The target is a Nif11 domain-containing protein from Desulfobacteraceae.

Target sequence: MTIQNALSFIRQGQHDNDLRIKLIKAETGDTRQKILDQKDLIFTPEEFEEAYSLSLFKCQHQEDADALMAFRMWWIMLCRSPDADVTSP

Starting binder sequence: SMSSKERLAAKIEAAQEAQREVLLILLKLALTGDYDLDAIERALNAIVEEKLGGESEAVLEQQRRFVKNFVKNFDDIVRARKEARAERQ

Computed backbone of the complex, before any changes:
Amino acid sequence: MTIQNALSFIRQGQHDNDLRIKLIKAETGDTRQKILDQKDLIFTPEEFEEAYSLSLFKCQHQEDADALMAFRMWWIMLCRSPDADVTSP
Amino acid sequence: SMSSKERLAAKIEAAQEAQREVLLILLKLALTGDYDLDAIERALNAIVEEKLGGESEAVLEQQRRFVKNFVKNFDDIVRARKEARAERQ
């Protein structure tokens, strides 16, 4: 787990459609963590937010900042969406 | 002034947090039924008006672009998860 892994996830998640689709289809936190672990992209929620802040600070154009904010919203929605083992039954 | 920029950023964050909460509630419902993207977009834009209605038109237009991105991300998640659930059954 590192902030560097979170930075890498932000970069890959914005550009790798296959990764995004796999993460969307993973409806539990455990499945998402396994996907990230296989790619060496393990990070904490706190590391993600710090990496997001650093990435946002580096944006040179509003379009890049808009896309990054949308990516953060996407990830937060995915992680906070109903888990099968918490909200499904 | 620094405090003016910081106040705007805080208002934007509050608006996006409220939009996130609405979308999380709607995600569970959308996975088991139909959903109306135009109605969702209108609801998220109502939050823009509530939280940011006193800001410049440039700020409001920027936030409406974010709403379109949020709605697209929501739609992508719902469609991919419905596909995955159908394949598993």
């Amino acid at each position: 787990m590192t902030i560097q892994n979170a930075l890498s996830f932000i970069r890959q998640g914005q550009h790798d459609n296959d990764l995004r689709i796999k993460l969307i289809k993973a409806e539990t936190g455990d499945t998402r963590q396994k996907i990230l672990d296989q790619k060496d992209l393990i990070f904490t929620p706190e590391e993600f937010e710090e990496a997001y802040s650093l990435s946002l600070f580096k944006c040179q154009h509003q379009e890049d900042a808009d896309a990054l904010m949308a990516f953060r919203m996407w990830w937060i929605m995915l992680c906070r969406s109903p888990d099968a083992d918490v909200t499904s039954p | 002034s620094m405090s003016s920029k910081e106040r705007l950023a805080a208002k934007i964050e509050a608006a996006q947090e409220a939009q996130r909460e609405v979308l999380l509630i709607l995600l569970k419902l959308a996975l088991t039924g139909d959903y109306d993207l135009d109605a969702i977009e209108r609801a998220l834009n109502a939050i823009v008006e509530e939280k940011l209605g006193g800001e410049s038109e440039a700020v409001l237009e920027q936030q409406r672009r974010f709403v379109k991105n949020f709605v697209k991300n929501f739609d992508d998640i719902v469609r991919a998860r419905k596909e995955a659930r159908a394949e598993r059954q």

All structures and binding changes described here are computational predictions, not measurements.

## Variant 1: L23I

Binder Leu23, in helix 1, rests against target Met77. What does its isomer isoleucine do here?

Result: Predicted binding is essentially unchanged, so the starting design remains the incumbent. Ile23 also meets Met77, suggesting that either hydrophobic shape serves.

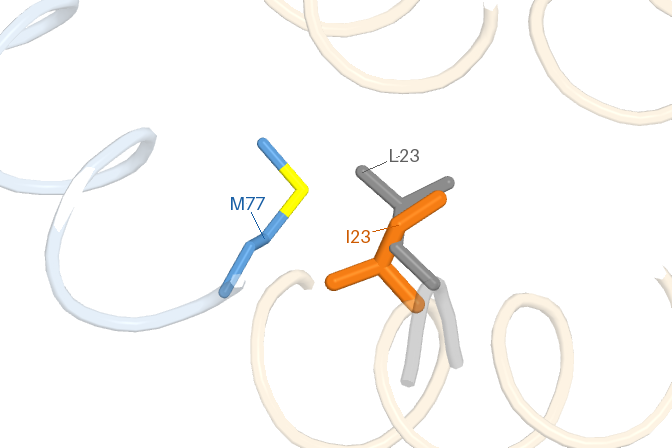
L23I beside target Met77, with the old side chain gray, the new one orange and target residues blue. The close-ups each come from a single predicted structure, whose polar contacts are dashed; the text counts only contacts that most of the models share.

## Variant 2: R85Y

In helix 3, binder Arg85 forms a salt bridge with target Glu27. Can tyrosine take its place?

Result: The variant is predicted to bind far more weakly. It cannot be placed reliably on the target, so the effects of lost charge and added aromatic bulk remain unclear.

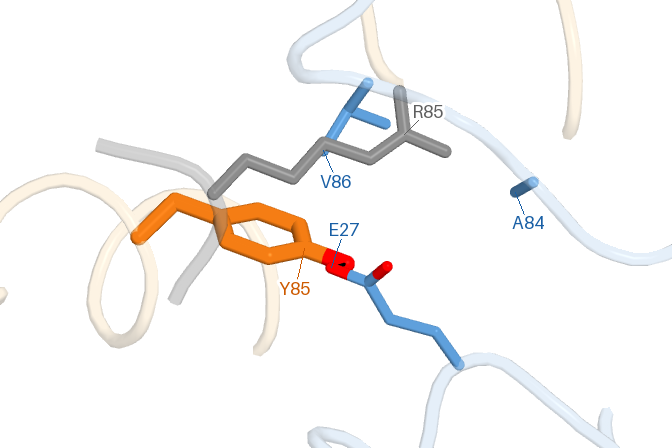
R85Y with target Glu27, Ala84 and Val86.

## Variant 3: N73S+D76N

Binder Asn73 lies against target Trp74, while binder Asp76 grazes target Ile24. What follows from shortening the first and neutralizing the second?

Result: The pair is expected to hurt. The modelled arrangement is uncertain, and neither mutation can be blamed alone.

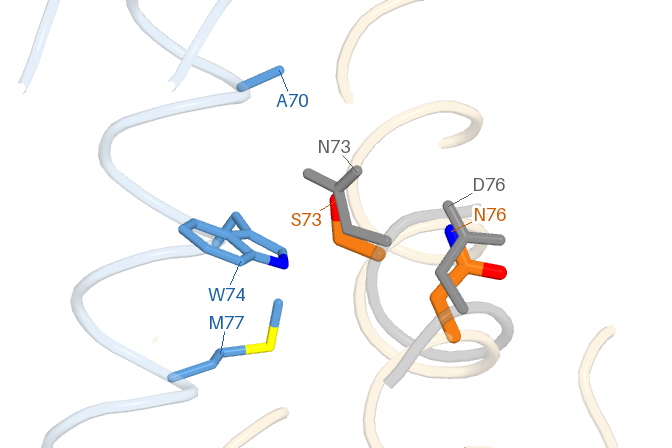
N73S+D76N with target Ala70, Trp74 and Met77.

## Variant 4: E21Y+R88Y

Binder Glu21 and Arg88 form salt bridges with target Arg80 and Glu27, respectively. How do two tyrosines compare?

Result: Much weaker binding is predicted, with no dependable picture of the contacts. Removing two charge pairs may be responsible, though their effects cannot be separated.

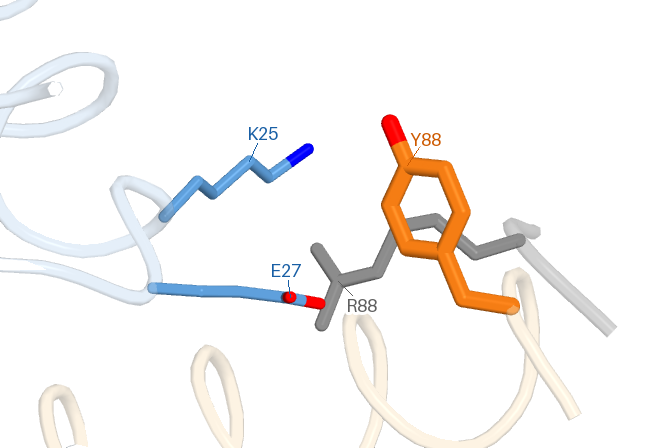
R88Y with target Lys25 and Glu27.

## Variant 5: R85E

Binder Arg85 pairs with target Glu27. What if its charge is reversed?

Result: The reversal is expected to hurt, and the starting design is still the incumbent. Repulsion from Glu27 is plausible, although the position of the new glutamate is uncertain.

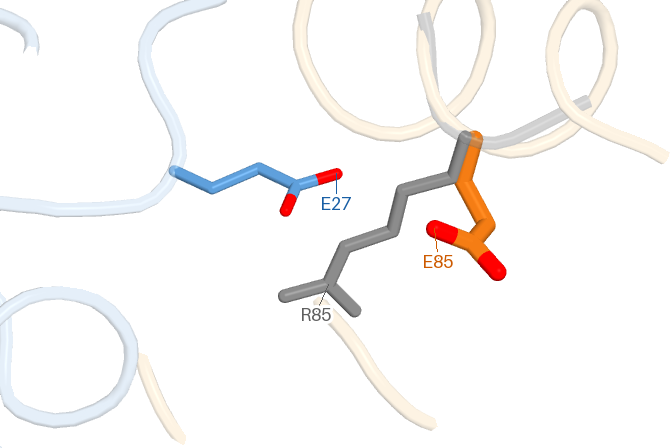
R85E with target Glu27.

## Variant 6: D76E

Binder Asp76, in helix 3, only just reaches target Ile24. Does one more methylene matter?

Result: This variant is predicted to bind more tightly and becomes the incumbent. Glu76 forms a salt bridge with target Arg20 and lies against target Ile21 and Ile24. The extra length probably brings the carboxylate within reach of its partner.

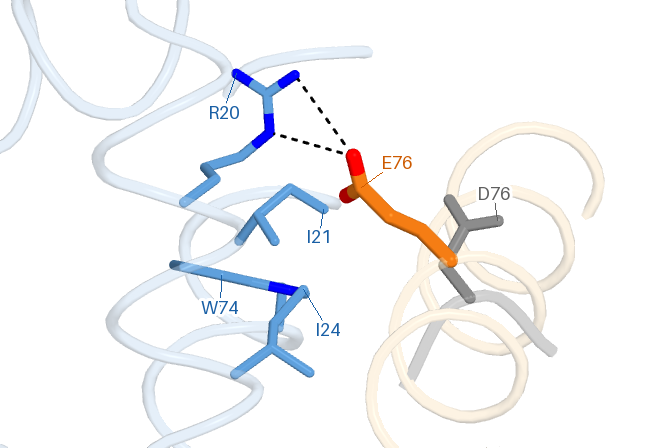
D76E with target Arg20, Ile21, Ile24 and Trp74.

## Variant 7: E83L

Binder Glu83 makes a salt bridge with target Lys25. How does a nonpolar leucine fare?

Result: Weaker binding is predicted. Leu83 finds no consistent partner on the target, so the charge pair appears to be lost without compensation.

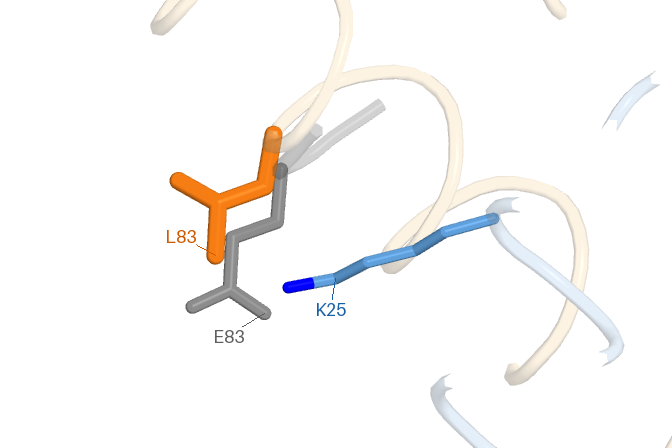
E83L with target Lys25.

## Variant 8: R85P

Binder Arg85, a partner of target Glu27, sits near the end of helix 3. What does proline do there?

Result: Little change in binding is expected, and the incumbent stays. Pro85 merely brushes target Lys25. The salt bridge thus seems dispensable, at least with D76E present, and the earlier penalties may owe more to the incoming tyrosine and glutamate than to losing arginine.

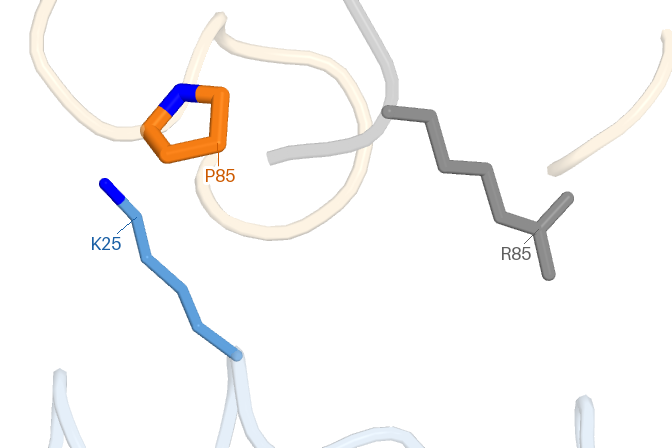
R85P near target Lys25, with the old binder superimposed on the new pose.

## Variant 9: R81T

Binder Arg81 hydrogen-bonds to the backbone of target Ile24 and contacts both Ile24 and Glu27, but lies near the positive target Arg32. What happens with a small, neutral threonine?

Result: The mutation is expected to hurt badly. No reliable pose emerges, but threonine is probably too short to reproduce contacts that outweigh any repulsion from Arg32.

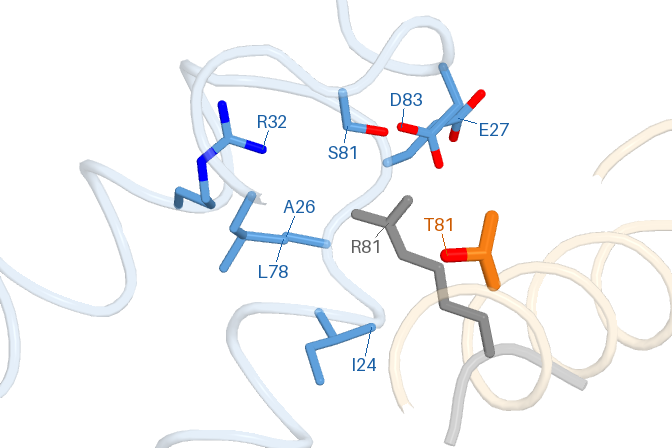
R81T with target residues including Ile24, Glu27, Arg32 and Ser81.

## Variant 10: Q16F

Binder Gln16, in helix 1, touches target Met73. Does an aromatic ring suit this spot?

Result: The variant is predicted to bind more weakly. Phe16 still touches Met73, and helix 1 gains contacts with target Tyr52, Leu56 and Met69, but binder Leu23 loses target Met77. The ring may shift the helix into a less favorable position.

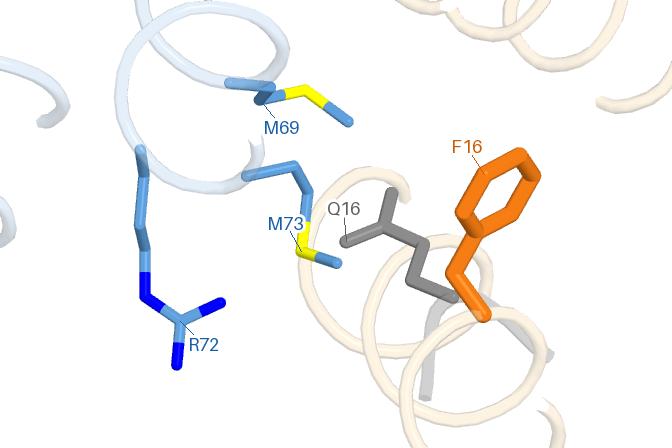
Q16F with target Met69, Arg72 and Met73.

## Variant 11: E76V

Binder Glu76 pairs with target Arg20 and contacts target Ile21 and Ile24. Can hydrophobic valine substitute?

Result: Predicted binding weakens sharply. The new contacts are uncertain, but valine has neither the charge nor the reach for the salt bridge, which likely matters.

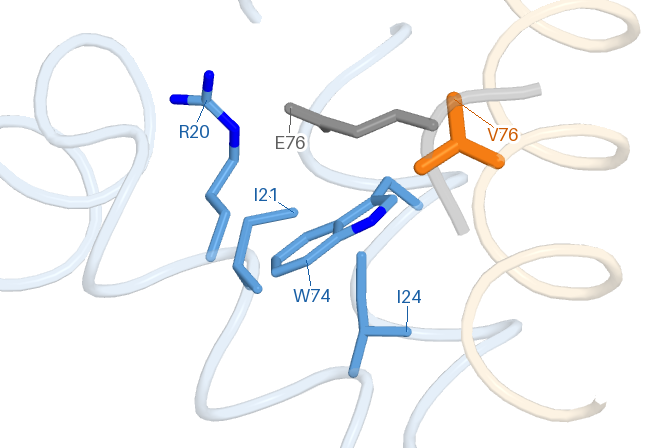
E76V with target Arg20, Ile21, Ile24 and Trp74.

## Variant 12: R65K

Binder Arg65, in helix 3, forms a salt bridge with target Asp66. Is lysine equivalent?

Result: The swap is expected to make little difference and is not kept. Lys65 hardly reaches Asp66, suggesting that this bridge contributes little.

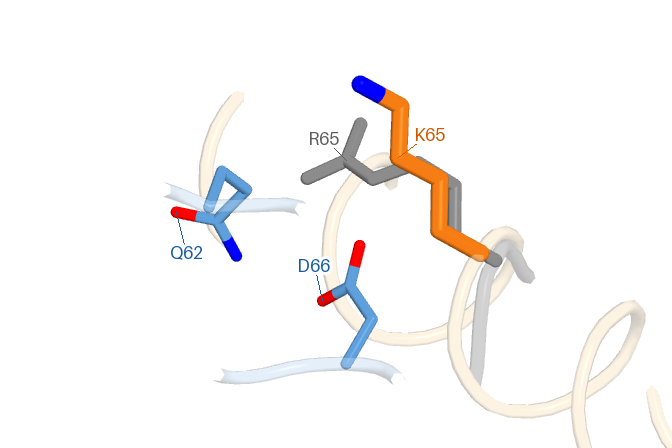
R65K with target Gln62 and Asp66.

## Variant 13: E76F

Binder Glu76 lies along target Ile21 and Ile24 while pairing with target Arg20. What about the larger phenylalanine?

Result: This mutation is expected to hurt greatly, and the ring has no dependable placement. Together with valine, it suggests that hydrophobic surface, small or large, cannot replace the charge pair.

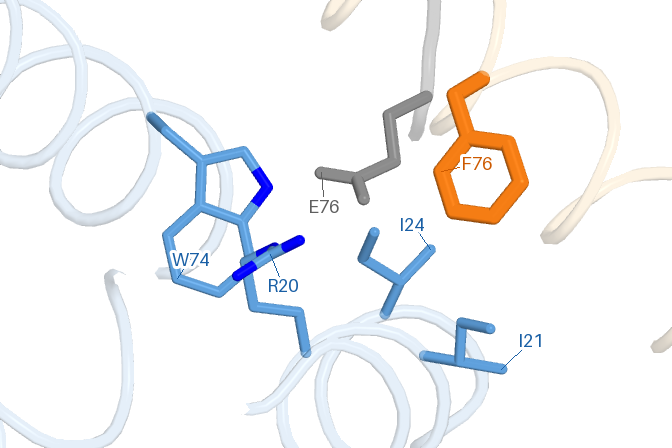
E76F with target Arg20, Ile21, Ile24 and Trp74.

## Variant 14: A84E

Binder Ala84 sits against target Lys25. What does a negative charge beside that lysine do?

Result: Predicted binding stays about level, and the incumbent keeps alanine. Glu84 touches Lys25 without forming a salt bridge, perhaps because binder Glu83 is better placed to supply one.

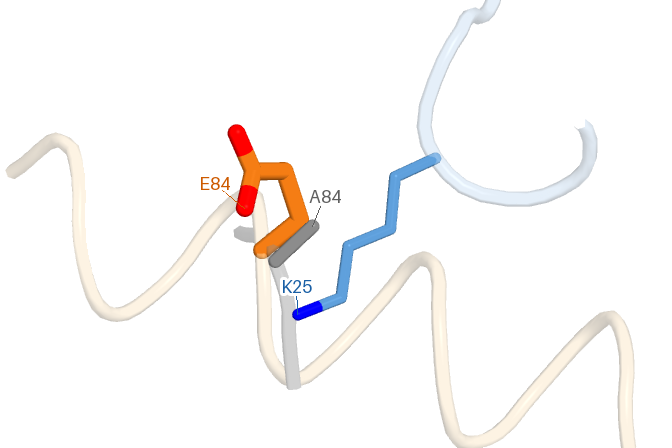
A84E with target Lys25.

## Variant 15: F70N

Binder Phe70, in helix 3, presses against target Met73 and Met77. How does a smaller, polar asparagine compare?

Result: The variant is predicted to bind far more tightly, and F70N joins D76E in the incumbent. Asn70 retains the Met73 contact, while binder Ile77 now reaches target Met77. Binder Glu87 gains a salt bridge with target Lys25, and binder Arg85 loses its bridge with target Glu27. Removing the bulky ring may let helix 3 settle better against the target.

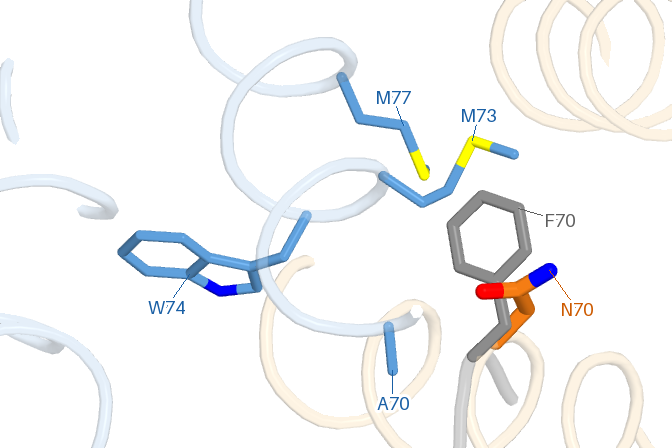
F70N with target Ala70, Met73, Trp74 and Met77.

## Variant 16: F66V+N69L

Binder Phe66 contacts target Met69, Ala70 and Met73, and binder Asn69 touches the same alanine. What comes of shrinking the first and making the second nonpolar?

Result: Together they are expected to help, and both enter the incumbent. Val66 meets target Asp66 and Met69, while Leu69 meets target Asp66 and Ala70. Binder Gln16 and Leu23 gain contact with target Met73, and binder Gln62 hydrogen-bonds to target Asp66, though binder Glu87 loses its salt bridge. Redistributing bulk may improve the fit, but neither mutation can be credited alone.

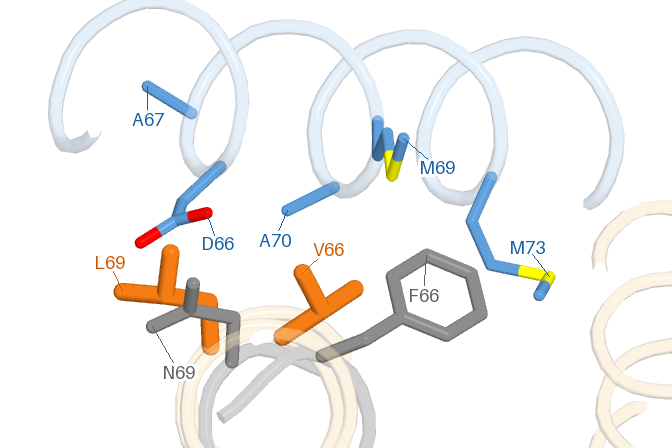
F66V+N69L with target Asp66, Ala67, Met69, Ala70 and Met73.

## Variant 17: E21D+F74W

Binder Glu21 pairs with target Arg80, and binder Phe74 rests on target Met77. What do a shorter acid and a larger ring change?

Result: No appreciable shift in binding is predicted, so the incumbent stands. Asp21 makes no lasting target contact, while Trp74 stays on Met77. Both mutations may be tolerated, or their effects may cancel.

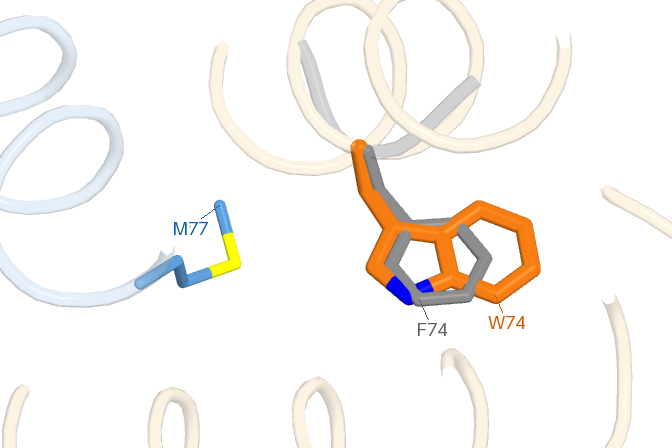
F74W with target Met77.

## The final design

The best design carries D76E+F70N+F66V+N69L and is predicted to bind far more tightly than the starting binder.

Final sequence: SMSSKERLAAKIEAAQEAQREVLLILLKLALTGDYDLDAIERALNAIVEEKLGGESEAVLEQQRRVVKLNVKNFDEIVRARKEARAERQ

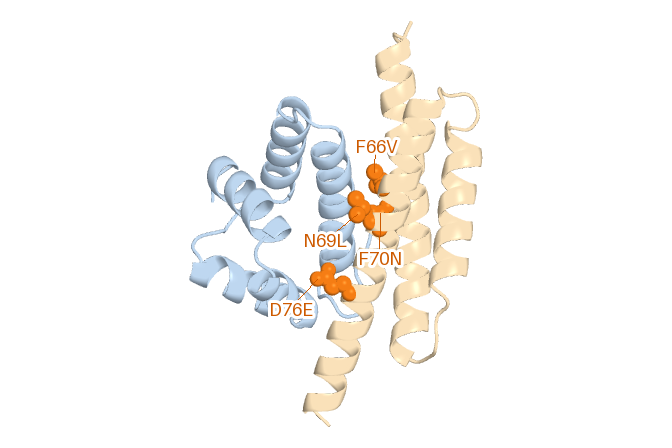
The final complex, with the target pale blue, the binder pale orange and side chains that differ from the start shown as orange spheres.

## What this target wants

The predictions favor two anchors on binder helix 3: Glu76, an acid long enough to reach target Arg20, and Arg81, which hydrogen-bonds to target Ser81 and the backbone of target Ile24. Between them, hydrophobic binder Ile77 contacts target Ile24, Trp74, Met77 and Leu78.

Near the target's methionines, the predictions favor moderate size: binder Asn70, Val66 together with Leu69, and Gln16, with leucine or isoleucine at position 23. Binder Glu83 is worth keeping opposite target Lys25, whereas the salt bridges from binder positions 65 and 85 appear less important.

On the same computed evidence, the binder should avoid phenylalanine at 16 or 70, hydrophobic replacements at 76 or 83, threonine at 81, and tyrosine or glutamate at 85. N73S+D76N and E21Y+R88Y are also disfavored as pairs.